How does a small protein hold on to a surface that is part open strand, part greasy helix and part polar loop? The strand offers backbone hydrogen bonds, the helix offers nonpolar packing, and every polar group that gets covered must give up its water. This is the problem posed by our site on a bacterial D-alanyl-D-alanine carboxypeptidase.

Here is the target sequence: SIVWVLDQIQQTAGWDRVKAIFATGNEGTLAGLYKNYNGKIFAKTGTLSNTVALSGYLFTKSGKQLIFSVMVNAHQTSAGNIRKALENFVTAVIEG

We start from this 70-residue minibinder: MSESLSGRDVIVLQLDPRASRRDRRRMIRLLARSFLATPGPDYPFVGSRRVRYSPRRRSSFTALFRRRRR

In silico complex, binder last:
Amino acid sequence: SIVWVLDQIQQTAGWDRVKAIFATGNEGTLAGLYKNYNGKIFAKTGTLSNTVALSGYLFTKSGKQLIFSVMVNAHQTSAGNIRKALENFVTAVIEG
Amino acid sequence: MSESLSGRDVIVLQLDPRASRRDRRRMIRLLARSFLATPGPDYPFVGSRRVRYSPRRRSSFTALFRRRRR
């Protein structure tokens, strides 16, 4: 599973390496997204047709470190709308 | 189990298996809320389905959202 792979990467390489490899707020493939959450999300995103994927690491304001992967296949809405919904989801998780 | 997901709207969430049950439930609830509350042209997940967590020690779940009737 993707979460298992992400866990192995973090355990093997440490947080310094993870933060150098994965995009964070408003950087790289997350440009224009998570503008107030630089340093709180480190993730990879992908888009294929009507599927948007986001996988990575979250550092919540309450001090939790979470590993997640989400994939959305939606035929009646744009990838942009999906990315915005995912942004609302992730930022709500971080704020908790 | 044999139901095809091709052509259906699907959200799959995978979490660290060490995440607490409370954290998993919260993340599932927030994910569903975000897709129901996202502004924009007619949100496609009106009347969303209840999200189910797998009881077989898996850290993933799949939700099927019904298309808006319009």

All the structures and binding effects we discuss are computed, and however plausible, none is measured. Each design is built on the best one so far, which we call the baseline.

## Design 1: L15N

Binder L15, on the first strand, only brushes target V3, I67 and F68. The predicted effect of L15N on binding is strongly unfavorable. No reliable bound structure emerges, so we keep leucine. With such light contacts, its role may lie partly in supporting the binder's own fold.

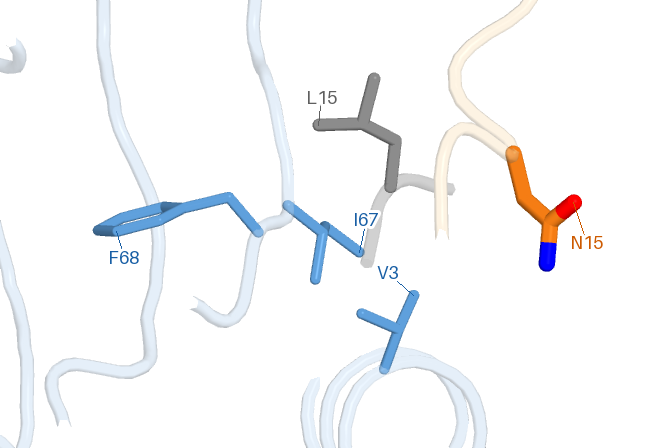
L15N is laid onto the earlier pose, with the old side chain gray, the new one orange, and target V3, I67 and F68 blue. Throughout, dashed lines are the polar contacts of just the one model drawn; some don't hold up in repeat predictions, and the text doesn't count them.

## Design 2: R18S

In a binder loop, R18 forms a salt bridge with target D7. Adding R18S should make binding weaker. The binder can no longer be placed with confidence, plausibly because short, neutral serine cannot supply that charge pair. Arginine stays.

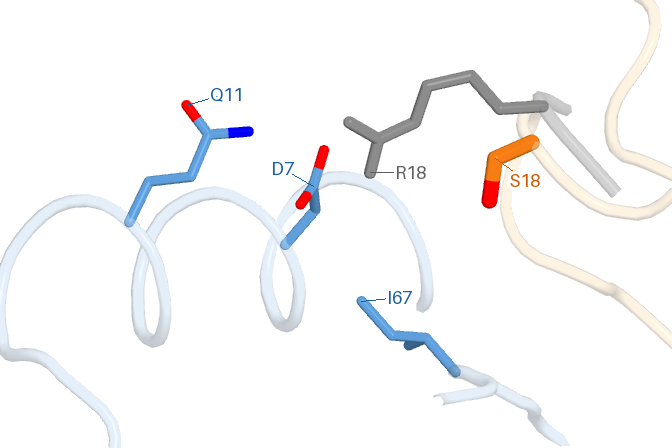
R18S is shown with target D7, Q11 and I67.

## Design 3: R8Q/D23Q

Binder loop residue R8 grazes target N73 and H75, while D23, on the binder's helix, makes a salt bridge with target K64. The model suggests that R8Q/D23Q leaves affinity about where it was. Q8 grazes the same pair, and Q23 rests against target L66. New packing may offset the lost bridge; the baseline stands.

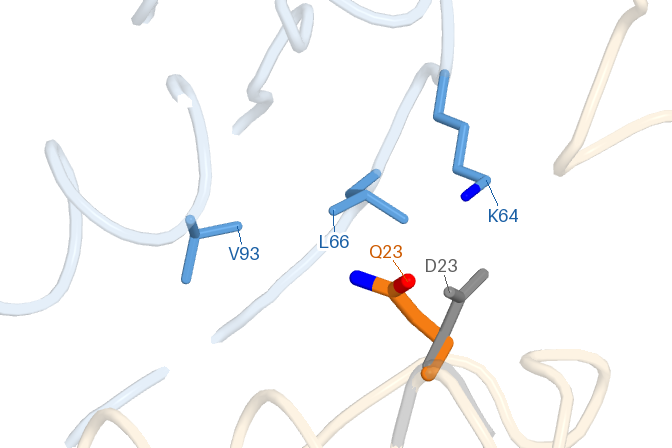
D23Q is shown with target K64, L66 and V93.

## Design 4: D16H

Binder loop residue D16 shares a backbone hydrogen bond with target I67 and sits near the like charge of target D7. For D16H, the prediction is essentially no effect. Histidine keeps the backbone bond, packs against both residues and hydrogen-bonds to D7, while binder P44 leaves target T77. Tidier local chemistry brings no evident net gain, and we keep aspartate.

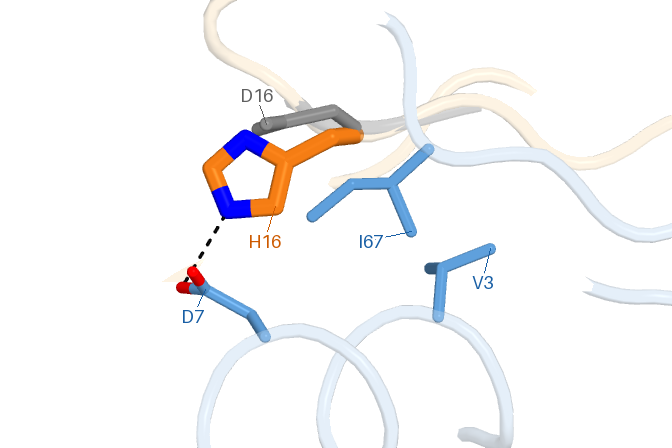
D16H appears beside target V3, D7 and I67.

## Design 5: L30F

On the binder's helix, L30 nestles against target F89, A92 and V93. With L30F, we expect much weaker binding. There is no trustworthy pose to inspect, but phenylalanine is also nonpolar, so its size or shape is the likely trouble. Leucine stays.

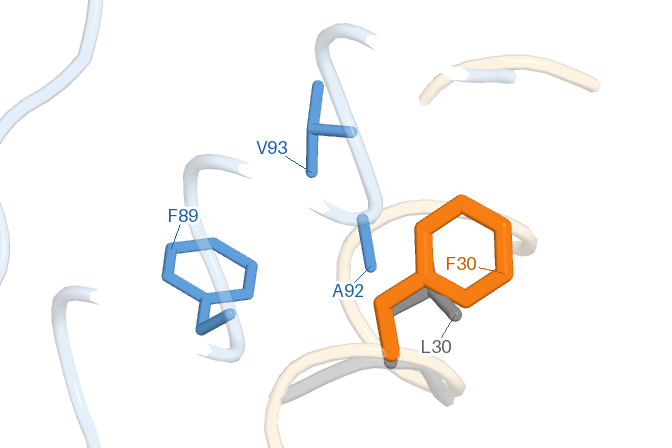
L30F is shown with target F89, A92 and V93.

## Design 6: V12Q/S48V

Binder V12 pairs its backbone with target M71, and S48, on the binder's second strand, has no lasting target contact. The model suggests that V12Q/S48V leaves affinity far higher than before, and this becomes the baseline.

Q12 keeps the backbone bond, and V48 has no stable target contact either. Binder P41 now meets target Q76, while binder P44 and F45 let go of target T77 and A74. These shifts hardly explain the gain. Valine may stabilize the second strand, but we cannot credit either replacement alone.

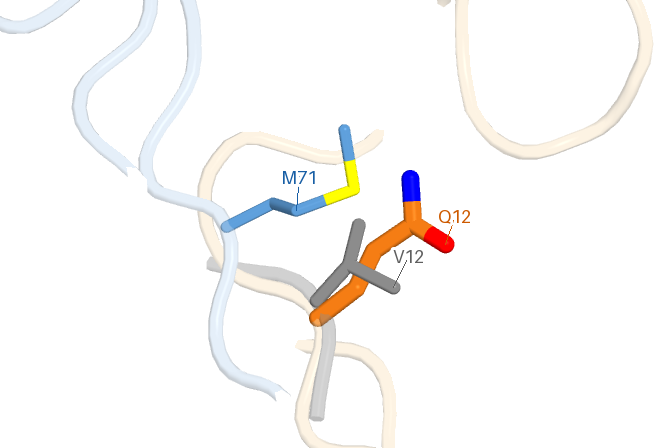
V12Q appears beside target M71.

## Design 7: I11N/R18N

Binder strand residue I11 lies against target V72, and binder R18 pairs with target D7. The computed verdict on I11N/R18N is strongly unfavorable. No dependable complex emerges, and we drop both. Losing arginine was already costly with R18S, and a polar amide facing valine probably adds to the damage.

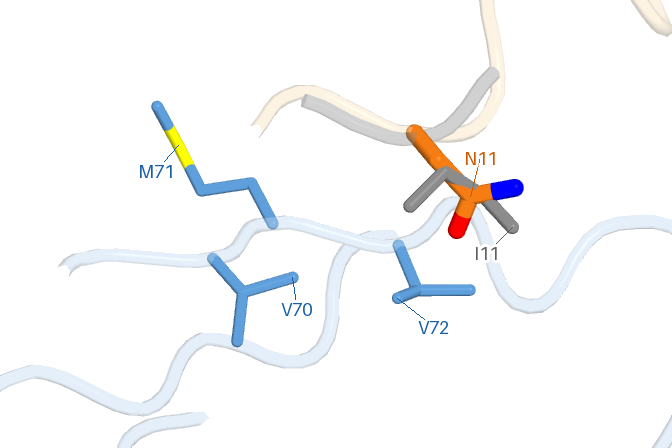
I11N is shown with target V70, M71 and V72.

## Design 8: P39T

Binder loop residue P39 skims target Q76, T77 and N81. Adding P39T should make binding little different. Threonine settles against target T77 as binder P41 loses target Q76, perhaps an even trade. The baseline stands.

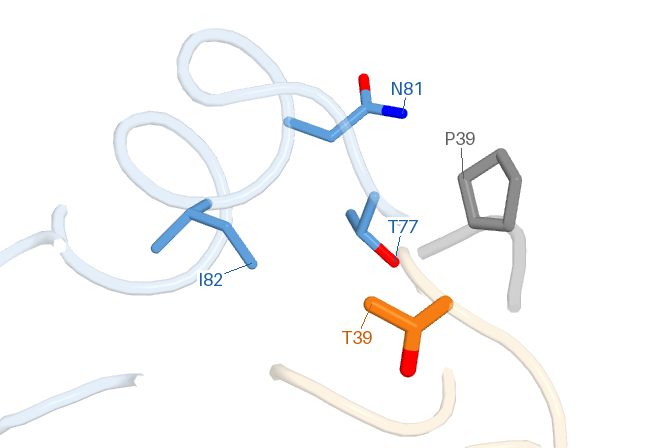
P39T appears with target T77, N81 and I82.

## Design 9: L31K/Y53H

Binder helix residue L31 leans on target F89, and binder loop residue Y53 on target V3 and W4. The model suggests that L31K/Y53H leaves affinity far lower. We get no convincing pose and keep neither replacement. Burying lysine's charge could be costly, though histidine may also pack less well than tyrosine.

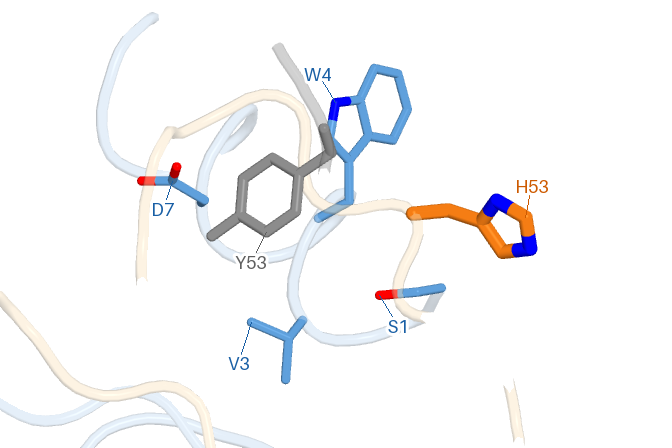
Y53H is laid onto the earlier pose beside target S1, V3, W4 and D7.

## Design 10: L31H

Now binder L31, the partner of target F89, changes alone. The prediction for L31H is strongly unfavorable. Again the pose is uncertain, and leucine stays. Both replacements tried here are more polar, which suggests that this position needs a nonpolar side chain.

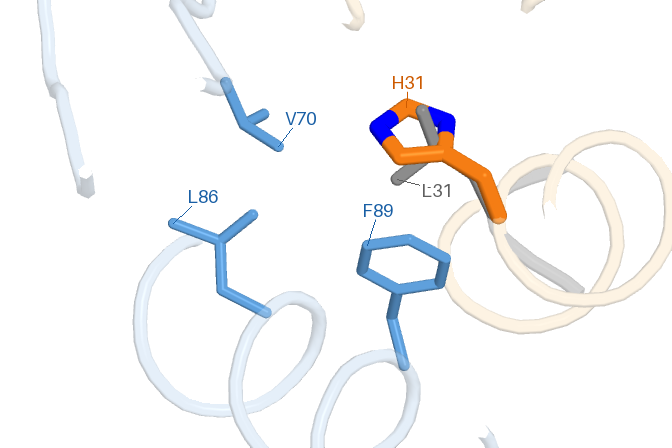
L31H is shown with target V70, L86 and F89.

## Design 11: D9H

In the current baseline, binder loop residue D9 just reaches target N73. Adding D9H should weaken binding. Histidine packs against target H75, Q76 and T77, so extra contact is no guarantee of improvement. The lost negative charge may matter, and we keep aspartate.

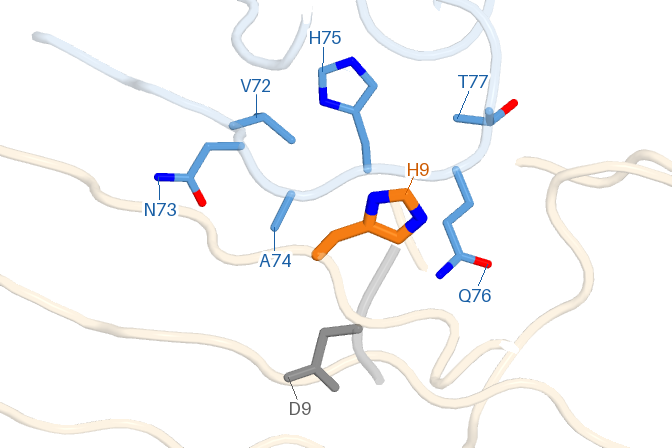
D9H is shown with target V72 through T77, the old binder laid onto the new pose.

## Design 12: R25F

R25, on the binder's helix, has no persistent contact with the target. The model suggests that R25F leaves affinity higher than before, and we carry it forward. Phenylalanine finds no steady partner on the target either, but binder Q14 gains a hydrogen bond to the backbone of target V3. The benefit is presumably indirect, perhaps through how the helix sits.

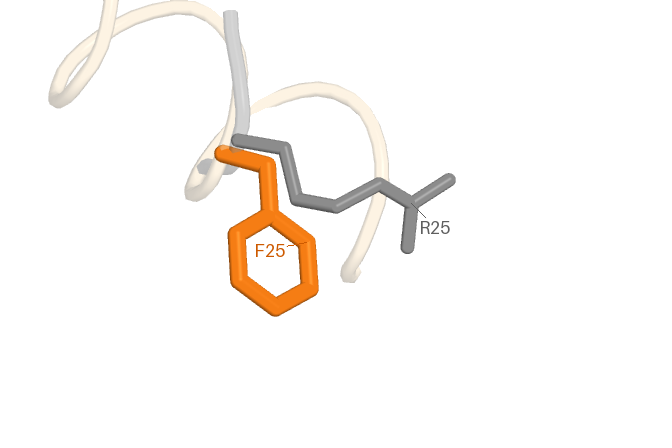
R25F is shown with no target residue near enough to draw.

## Design 13: D9N

In this baseline, binder D9 rests against target A74 and H75. The computed effect of D9N is unfavorable. Asparagine holds no stable target contact despite its similar size. Both histidine and asparagine remove the carboxylate, which points to a role for that group, so aspartate stays.

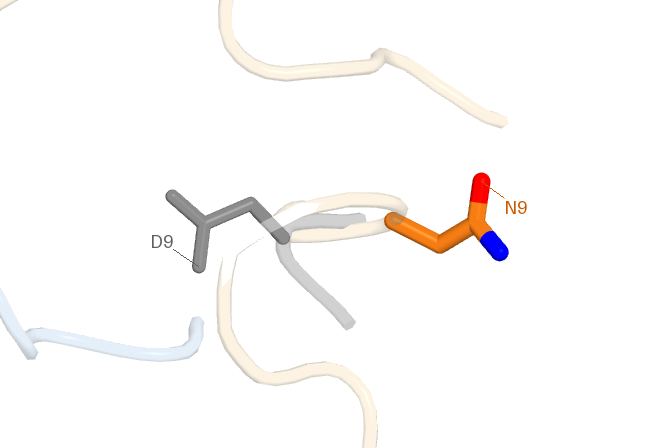
D9N is shown with the old binder laid onto the new pose and no target residue in drawing range.

## Design 14: P55G

Binder loop residue P55 sits against target W4. Adding P55G should make binding tighter, and it joins the baseline. Glycine gives up the contact, and neighboring binder R56 now lies against W4. A more flexible loop may let arginine reach that aromatic ring.

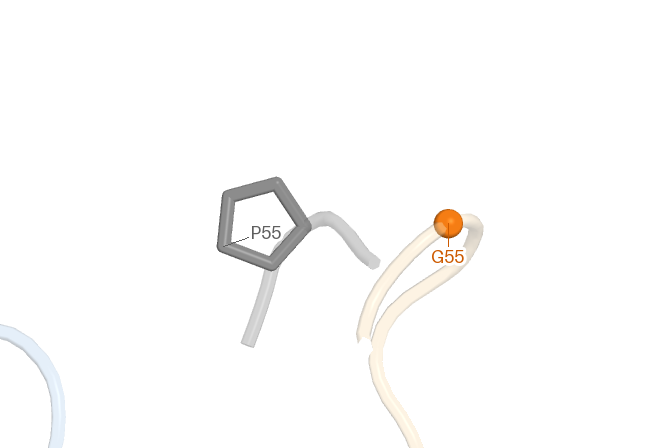
P55G appears with the old binder laid onto the new pose and no target residue close enough to draw.

## Design 15: S6E/R58H

Binder S6 and R58 both sit in loops, without sustained target contacts. The model suggests that S6E/R58H leaves affinity far lower. Neither new residue engages the target, yet binder S34 loses its packing with target A85 and N88, and binder R56 loses target W4. The shift in charge may disturb the binder's seating, but the cause is unclear. We keep neither.

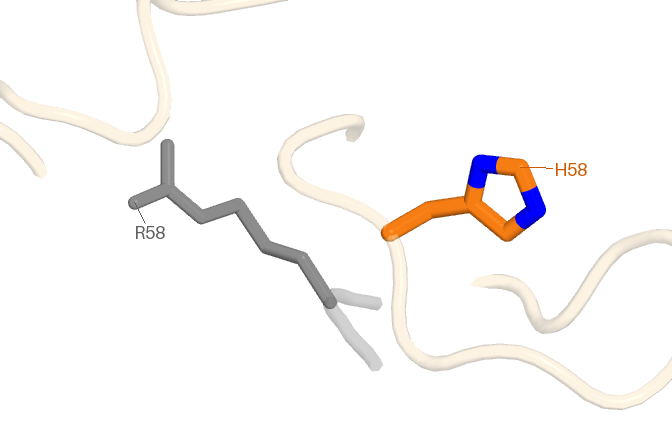
R58H is shown with the old binder laid onto the new pose and no target residue in drawing range.

## Design 16: Q14T/T38V

Binder strand residue Q14 hydrogen-bonds to target S1 and the backbones of I2, V3 and S69, and packs against V3 and S69. Binder loop residue T38 touches target N81 and A85. For Q14T/T38V, the prediction is essentially no effect.

T14 keeps the V3 packing and S69 backbone bond, and V38 adds target K84. Binder L13 and L15 gain target F68, while binder D16 loses target I67. Added packing may balance the lost hydrogen bonds, and the baseline stands.

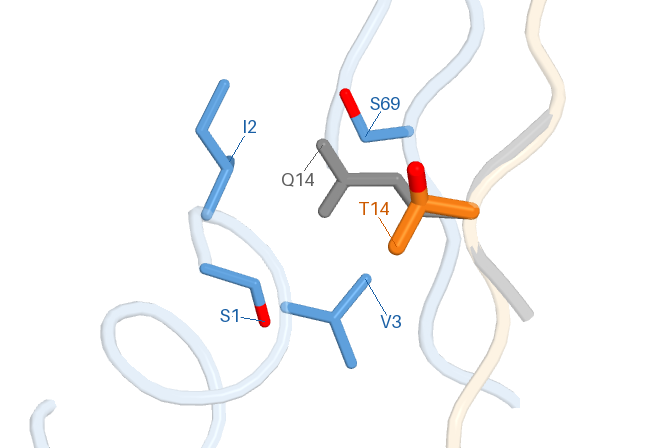
Q14T appears with target S1, I2, V3 and S69.

## What the predictions favor

The best design overall carries V12Q/R25F/S48V/P55G and is predicted to bind far better than the start: MSESLSGRDVIQLQLDPRASRRDRFRMIRLLARSFLATPGPDYPFVGVRRVRYSGRRRSSFTALFRRRRR

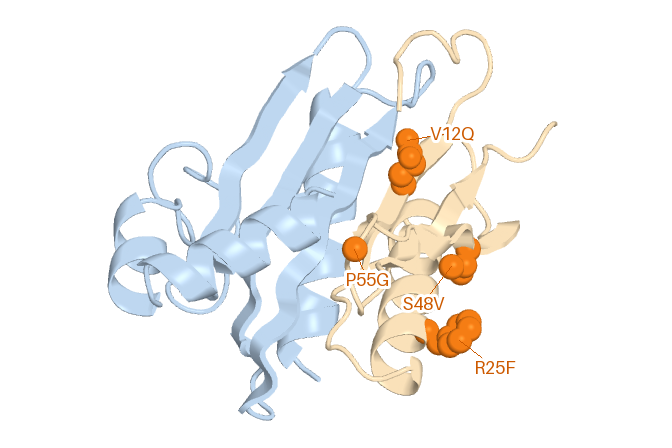
The whole final complex has the target pale blue, the binder pale orange, and side chains that differ from the start as orange spheres.

The predictions favor a binder that pairs its backbone with the target's strand, through binder positions 10, 12, 14 and 16 against target N73, M71, S69 and I67. Alongside it, nonpolar binder I11, L13, M27, L30, L31 and F35 cover the patch around target V72, F89 and V93, though L13, M27 and F35 are untested. Leucine is preferred at binder positions 15, 30 and 31.

At the rim, they favor aspartate at binder position 9, arginine at 18 facing target D7, and glycine at 55, with binder R56 against target W4. Positions away from the interface deserve attention too, as R25F shows. What they disfavor is a bulky ring at binder position 30, polar side chains at 15, 31 and probably 11, and the loss of charge at 9 or 18.